# Shaping a nanobody to a YlbF family regulator

The target is a bacterial regulator of the YlbF family, or possibly one domain of it. The site is formed mainly by helices, with a short stretch of loop alongside.

Target sequence: MKLLKLKTKDPEQASTLLQEAISNELKLIQTGIDQLQAEIRTFEQKYRQSSKEFFRKYQQGKAGDQSDFIDWAGLYQLLLDLRQESLQLKEIEICN

Starting nanobody: QVQLQESGGGLVQAGGSLRLSCAASGTLFSTDVMGWYRQAPGKEREFVAAIDYRGNILYADSVKGRFTISRDNAKNTVYLQMNSLKPEDTAVYYCAVRRVSRSSGRITYYWGQGTQVTVSS

Co-folded model of the target and the binder:
């Protein structure tokens, strides 16, 4: 765990505001994750294939050329990004 | 919101090469996917190539090994290097930006006006 140094005139107020900001962002990220999972499920049902398997082929240039594969890949990539952002925010410890 | 301008089309003999460029203006998101589609007379628009912001690339099988897509994120520009051109590559080539909403998952496409590529035998 590495420290991030922040300068402020009021550390306790800043700590409270930052904790509230992180909490609010995590709620928004979770809403996005839920919506993306719903959209992604339609592709998994249509192609009878998991998104993880599809995306591995897509990254290797081996997914094929169905017209909506770009949409599926974009949804899945965004889901992975939001999950990573959520994990990174949850790992922040504000020390006073 | 996003405006796209293609360039680099023209007339070329079979076996020749062309390089297409597409500059995007307006607001681009880091998650936007840029790509190329084409439409020959009397046919449906078909996918050619796409590149996402992480550098993942997808090609149509008909162009693999002959076409190369690349992206300059600093200039919001996507390129399509087309080698070993065939008469069946003759089409209007369209640049596209595909956007996914972070909150709803809705997908939106923005299209350029297209540039003509003609490959003579």
């Amino acid at each position: 765990m590495k420290l991030l140094k922040l300068k402020t005139k009021d550390p306790e107020q800043a700590s409270t505001l930052l904790q509230e900001a992180i909490s609010n962002e995590l709620k928004l990220i979770q809403t996005g994750i839920d919506q993306l999972q719903a959209e992604i499920r339609t592709f998994e049902q249509k192609y009878r294939q998991s998104s993880k398997e599809f995306f591995r082929k897509y990254q290797q240039g081996k997914a094929g050329d169905q017209s909506d594969f770009i949409d599926w890949a974009g949804l899945y990539q965004l889901l992975l990004d939001l999950r990573q952002e959520s994990l990174q925010l949850k790992e922040i410890e504000i020390c006073n | 919101q996003v405006q796209l301008q293609e360039s680099g089309g023209g007339l070329v003999q079979a076996g020749g090469s062309l390089r297409l460029s597409c500059a995007a203006s307006g607001t681009l998101f880091s998650t936007d996917v840029m790509g190329w589609y084409r439409q020959a007379p009397g046919k449906e628009r078909e996918f050619v190539a796409a590149i996402d912001y992480r550098g993942n690339i997808l090609y149509a099988d008909s162009v693999k090994g002959r076409f190369t897509i690349s992206r300059d994120n600093a200039k919001n520009t996507v390129y399509l290097q087309m080698n070993s051109l065939k008469p069946e590559d003759t089409a209007v080539y369209y640049c596209a930006v595909r956007r996914v909403s972070r909150s709803s998952g809705r997908i939106t496409y923005y299209w350029g006006q297209g540039t003509q590529v003609t490959v003579s035998s």

Residues are numbered sequentially along each chain, without an antibody numbering scheme. The structures and changes in binding described here all come from calculation, not experiment. Each mutant is made from the best design so far, called the reference, and compared with it. The first reference is the starting nanobody, which has no reliably modelled position on the target.

## The middle of CDR3

S103V/G105A, in the nanobody's CDR3 loop, is predicted to strengthen binding greatly. The nanobody now takes up a defined position, with A105 resting against target Q35 and L36, and V103 grazing target T31, G32 and Q35. Small nonpolar side chains plausibly suit this helical surface, and replacing glycine may also stiffen the loop. The pair becomes part of the reference.

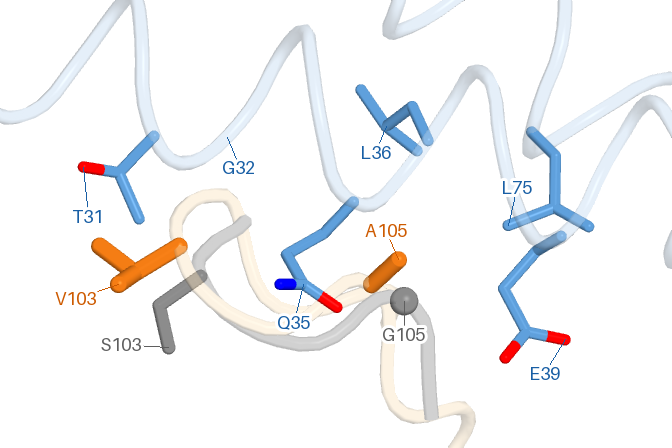
Substitutions G105A and S103V near target T31, G32, Q35 and L36, with old side chains in gray, new ones in orange and target residues in blue. Throughout, dashed lines are the polar contacts of just the one model drawn; the text follows the consensus of the predictions, so the two can differ.

With S104Y/Y109Q, also in CDR3, the modelled interface deteriorates sharply. Position 104 goes from brushing target Q35 to a backbone hydrogen bond with it, but Q109 cannot maintain the tyrosine's hydrogen bond to target D71. Some packing appears elsewhere, while nanobody R98, R102 and A105 all lose contacts. The disturbance seems to spread along the loop, and the reference stands.

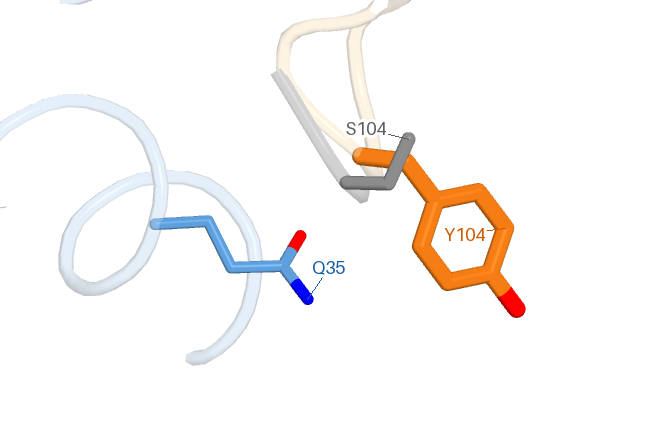
S104Y beside target Q35.

## CDR2 and CDR3 around target Y58, I70 and L78

L58F/S101D comes out ahead in the prediction. In CDR2, F58 lies against target Y58 and I70 as the leucine did, and in CDR3, D101 is as marginal to target L78 as the serine was. The gains lie elsewhere: nanobody Y53, R54 and V103 now pack against target D81, Q77 and T31, respectively. A small adjustment in seating may be responsible. Both substitutions are carried forward.

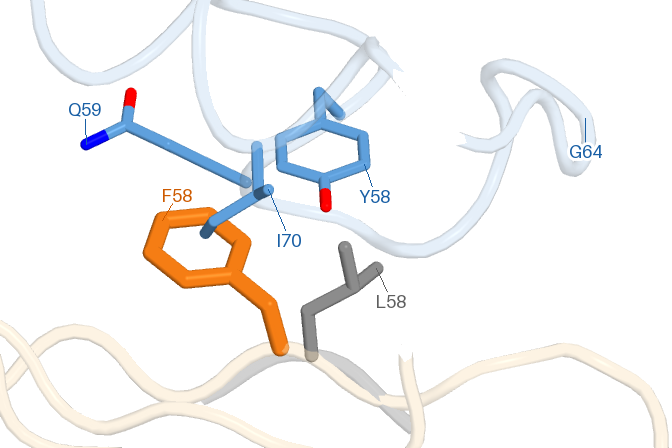
L58F with target Y58, Q59, G64 and I70.

The mutant F58L/R98K is predicted to bind worse. The restored leucine keeps target I70 but exchanges target Y58 for D65. K98 preserves the salt bridge to target D71, yet lacks the hydrogen bond that arginine's branched tip makes to the I70 backbone. Nanobody Y53 also lets go of target D81. New packing elsewhere apparently does not compensate, and the reference is unchanged.

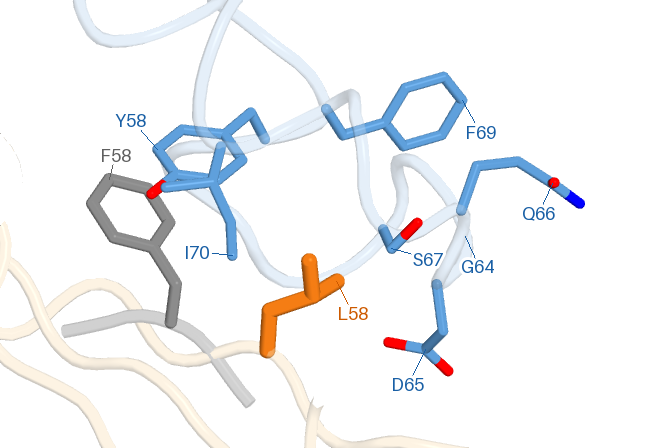
F58L with target Y58, D65, F69 and I70.

V100S/I107L, in CDR3, is expected to hurt badly. L107 retains the isoleucine's contacts with target D71 and L75. Whereas V100 sits against target L75 and L78, however, S100 only skims G74 and L78. The nanobody shifts, and its Y53 and R54 lose contacts with target D81 and Q77. A small polar side chain is probably a poor cover for the two leucines, though its effect is not isolated. Neither substitution is kept.

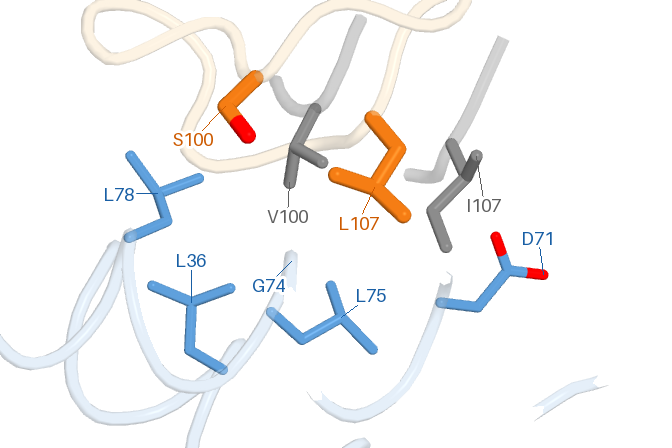
I107L and V100S near target D71, G74, L75 and L78.

Y53H/N56S/F58W/V103I falls behind in the prediction. H53 gives up the tyrosine's hydrogen bond and packing with target D81, and S56 loses the asparagine's faint contact with target Q59 and Q77. Although larger, W58 keeps only target Y58, losing I70, and I103 keeps target T31 but loses L28. The interface thins at every changed position, and the mutant is set aside.

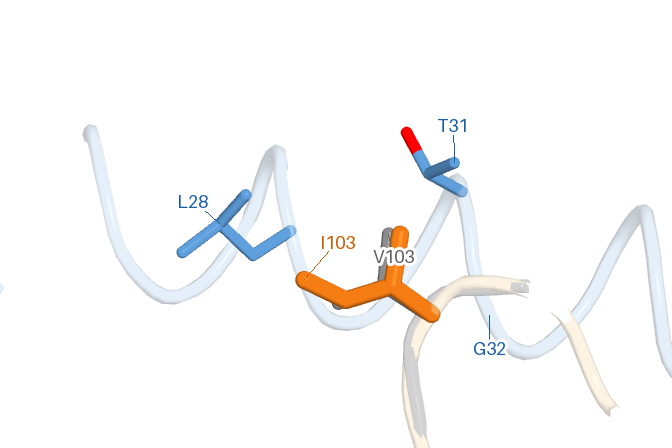
V103I near target L28, T31 and G32.

## The target's leucines and neighbouring acids

For A50W/V100Y/D101F/R102M, binding is predicted to weaken drastically, and no dependable complex emerges. In the reference, A50 of CDR2 meets target I70, V100 meets target L75 and L78, and D101 grazes L78. R102 lies along L78 and forms salt bridges to target E25 and E85. The new aromatic rings may crowd the interface, and methionine cannot pair with the acids. The reference remains.

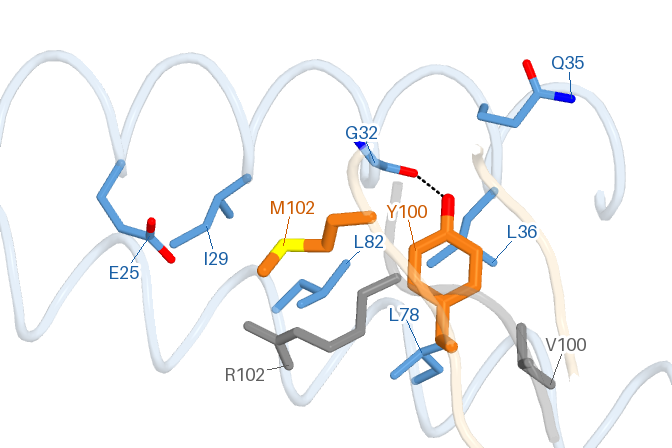
R102M and V100Y near target E25, L36, L78 and L82.

R54Y/R102Y is also predicted to bind far worse, with no credible placement on the target. Before substitution, R54 of CDR2 packs against target Q77 and pairs with D81, while R102 pairs with target E25 and E85. Removing both positive charges from this acidic surface is a likely cause, and the mutant is dropped.

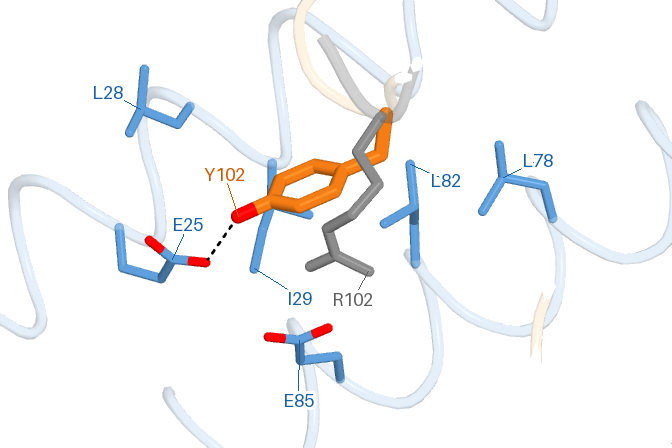
R102Y near target E25, L78, L82 and E85.

## Contacts along the D71 helix and its flanks

N56Y/Y109K is expected to hurt. Y56 turns a glancing contact into packing against target Y58 and Q59, but K109 finds no lasting partner in place of the hydrogen bond to target D71. Nanobody R98 also loses its hydrogen bond to the target I70 backbone. Positive charge at 109 evidently does not guarantee a salt bridge. Neither change is adopted.

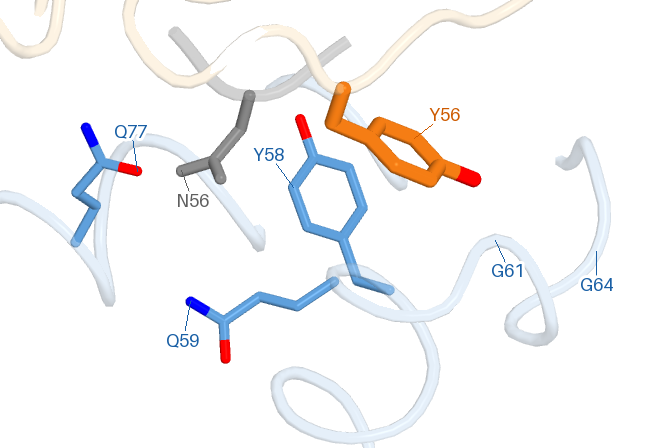
N56Y with target Y58, Q59 and Q77.

R98K/S104I comes out far behind in the prediction and has no well-defined bound position. In the reference, R98 engages target I70 and D71, while S104 just reaches target Q35. The earlier R98K mutant still formed a defined complex, so the branched isoleucine or the combination may be the greater difficulty. The reference is retained.

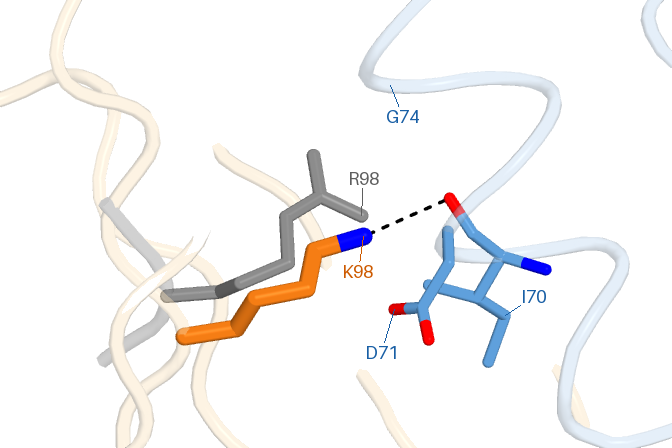
R98K near target I70, D71 and G74.

R54F/A105T is predicted to weaken binding severely, again leaving the placement uncertain. Phenylalanine cannot reproduce the R54 salt bridge to target D81, and threonine adds bulk and a hydroxyl where A105 fits against target Q35 and L36. Either could contribute, and both are discarded.

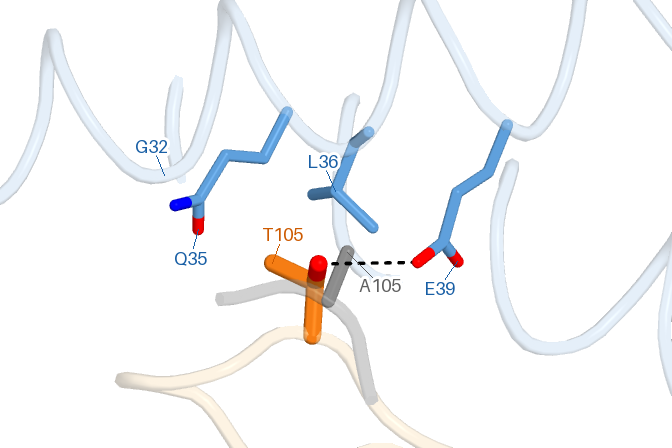
A105T near target G32, Q35, L36 and E39.

With R98V/V100N, the modelled interface deteriorates so much that no reliable arrangement remains. Valine cannot make the polar contacts of R98 with target I70 and D71, and asparagine brings a polar amide to target L75 and L78. Every mutant replacing V100 has fared much worse, which suggests a need for a compact hydrophobic residue, although each carries other changes. The reference stays.

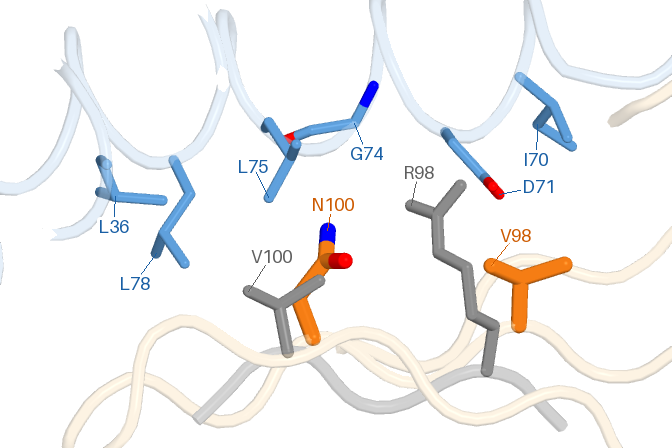
V100N and R98V near target I70, D71, L75 and L78.

V33I/F58I/R98H/Y109R is predicted to strengthen binding. In CDR1, the longer I33 reaches target I70, with which valine had no steady contact. I58 keeps target Y58 and trades I70 for F69. H98 still packs against I70 but gives up the arginine's backbone hydrogen bond and its salt bridge to target D71, while R109 replaces the tyrosine's hydrogen bond to D71 with a salt bridge. In effect, the charge pairing moves from position 98 to 109.

Elsewhere, nanobody D52 gains a hydrogen bond to target Y58, and nanobody N56 settles against target Y58 and Q59. Nanobody Y53 loses target D81, and V103 its packing on target T31, so those contacts appear dispensable here. No single substitution can be credited, and all four enter the reference.

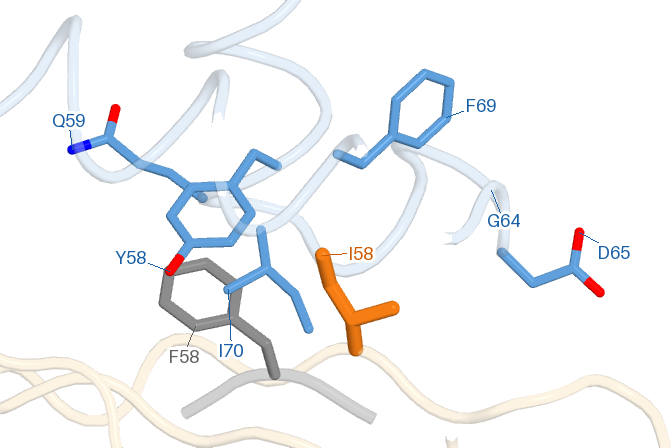
F58I with target Y58, Q59, F69 and I70.

## The CDR3 tip and the rim of the interface

R102Y/S104G is predicted to bind much worse. Y102 packs widely, against target L28, G32, L36, L78 and L82, and G104 replaces a light touch on target Q35 with a backbone hydrogen bond. The salt bridges to target E25 and E85 are gone, however. As in the other mutants lacking R102, lost charge pairing is a plausible explanation, though glycine may also loosen the loop. The reference keeps both original residues.

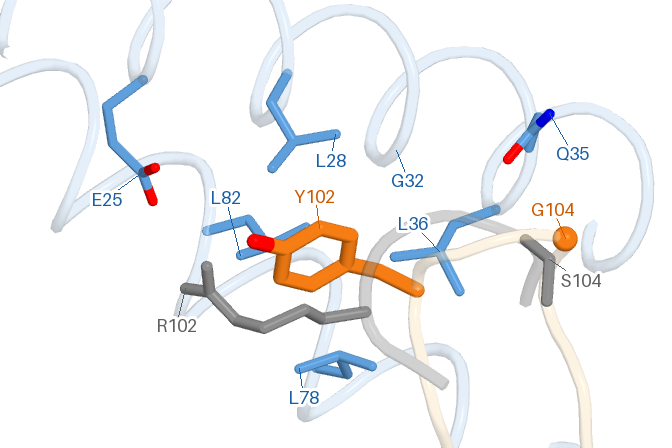
R102Y and S104G near target E25, L28, Q35, L36, L78 and L82.

T31S/I107V leaves predicted binding about the same. In CDR1, S31 is as peripheral to target L78 and D81 as the threonine was. The shorter V107 holds target D71 but loses L75, while nanobody I33 picks up target A73. These small changes may offset each other, and neither is kept.

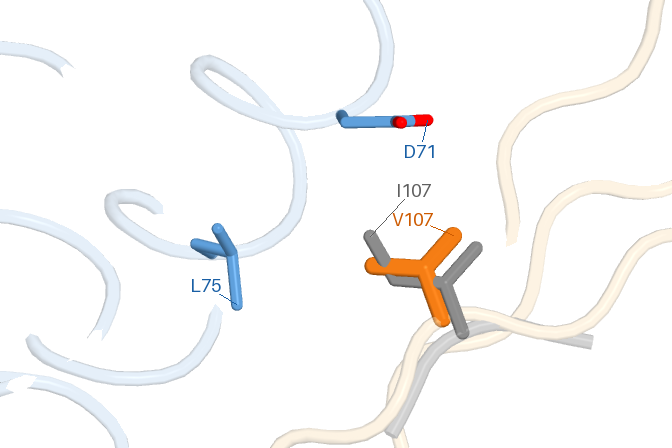
I107V beside target D71 and L75.

R54W/Y59L, in CDR2, makes little difference to the prediction. W54 packs against target Q77 as the arginine does, and nanobody position 59 only brushes target D65 with either side chain. In this reference R54 no longer pairs with target D81, which may explain why an aromatic residue is tolerated here, unlike in the earlier mutants with different accompanying changes. The reference is unaltered.

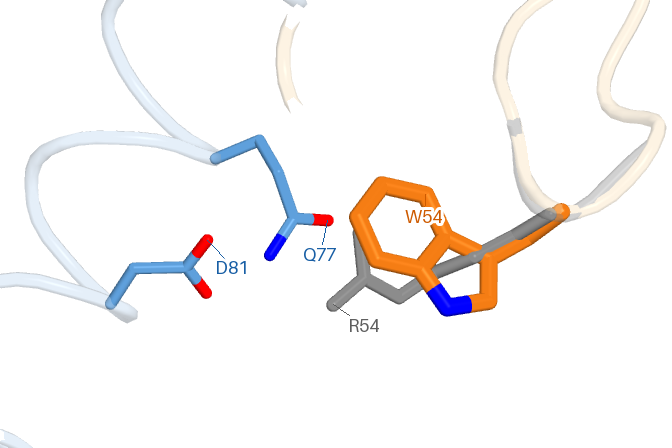
R54W beside target Q77 and D81.

For I33L/I57V, the modelled interface neither improves nor deteriorates appreciably. Leucine covers target I70 as isoleucine does, and V57 in CDR2 gives up only a faint contact with target G61. Nanobody I58 gains packing against I70. Either isomer seems to serve at 33, and the reference stands.

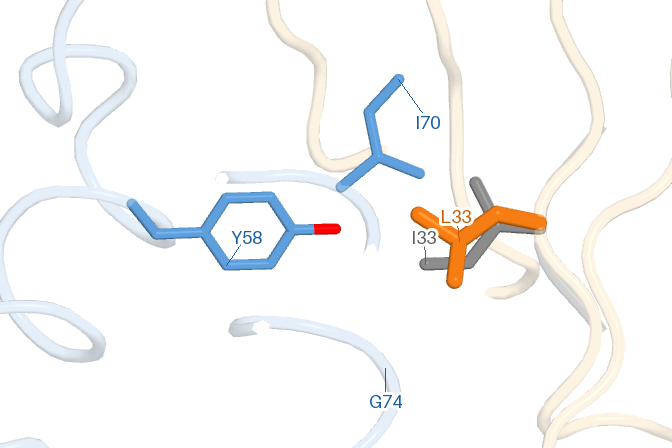
I33L with target Y58, I70 and G74.

N56Y/S104T comes out roughly level in the prediction. Y56 meets target Y58 and Q59, which N56 already contacts, and T104 grazes target Q35 just as serine does. The ring appears to add little, and neither change is retained. Its tolerance here hints that Y109K was the costlier half of N56Y/Y109K, though the references differ.

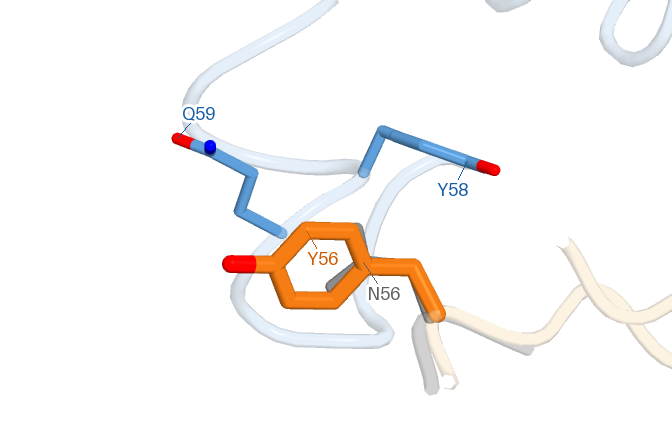
N56Y beside target Y58 and Q59.

## What the target wants from a binder

The best design overall is the reference established by V33I/F58I/R98H/Y109R. Relative to the start it carries V33I/L58I/R98H/S101D/S103V/G105A/Y109R, has a confidently modelled interface and is predicted to bind far better.

Final nanobody: QVQLQESGGGLVQAGGSLRLSCAASGTLFSTDIMGWYRQAPGKEREFVAAIDYRGNIIYADSVKGRFTISRDNAKNTVYLQMNSLKPEDTAVYYCAVHRVDRVSARITRYWGQGTQVTVSS

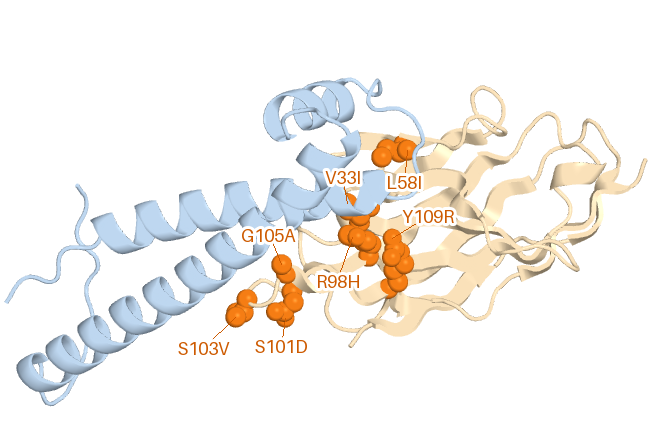
The whole final complex, with the target in pale blue, the nanobody in pale orange and side chains that differ from the start as orange spheres.

The predictions favor close nonpolar packing flanked by charge pairs. Target I70 is enclosed by nanobody I33, framework F47, A50 and H98, with leucine also acceptable at 33. Nanobody D52, N56 and I58 surround target Y58, supplying a hydrogen bond and packing. Target L75 and L78 appear to want a compact hydrophobic residue such as valine at 100, supported by isoleucine or valine at 107. Small nonpolar residues at 103 and 105 suit the helix bearing target Q35 and L36.

For the target's acids, the predictions favor arginine at 102, reaching E25 and E85, and an arginine partner for D71, supplied from 109 in the best design and from 98 earlier. Nanobody positions 31, 54, 56, 57 and 59 tolerate the changes tried on the best design. Framework D61 lies close to target D65, a like-charge pairing that remains untested.

With the caution that every substitution came with others, the predictions argue against removing the charge at 102, placing polar or bulky residues at 100, enlarging 50 or 105, and straying from serine or threonine at 104. They also disfavor lysine as a stand-in for arginine beside target D71, and added packing that comes at the expense of the salt bridges to target E25 and E85.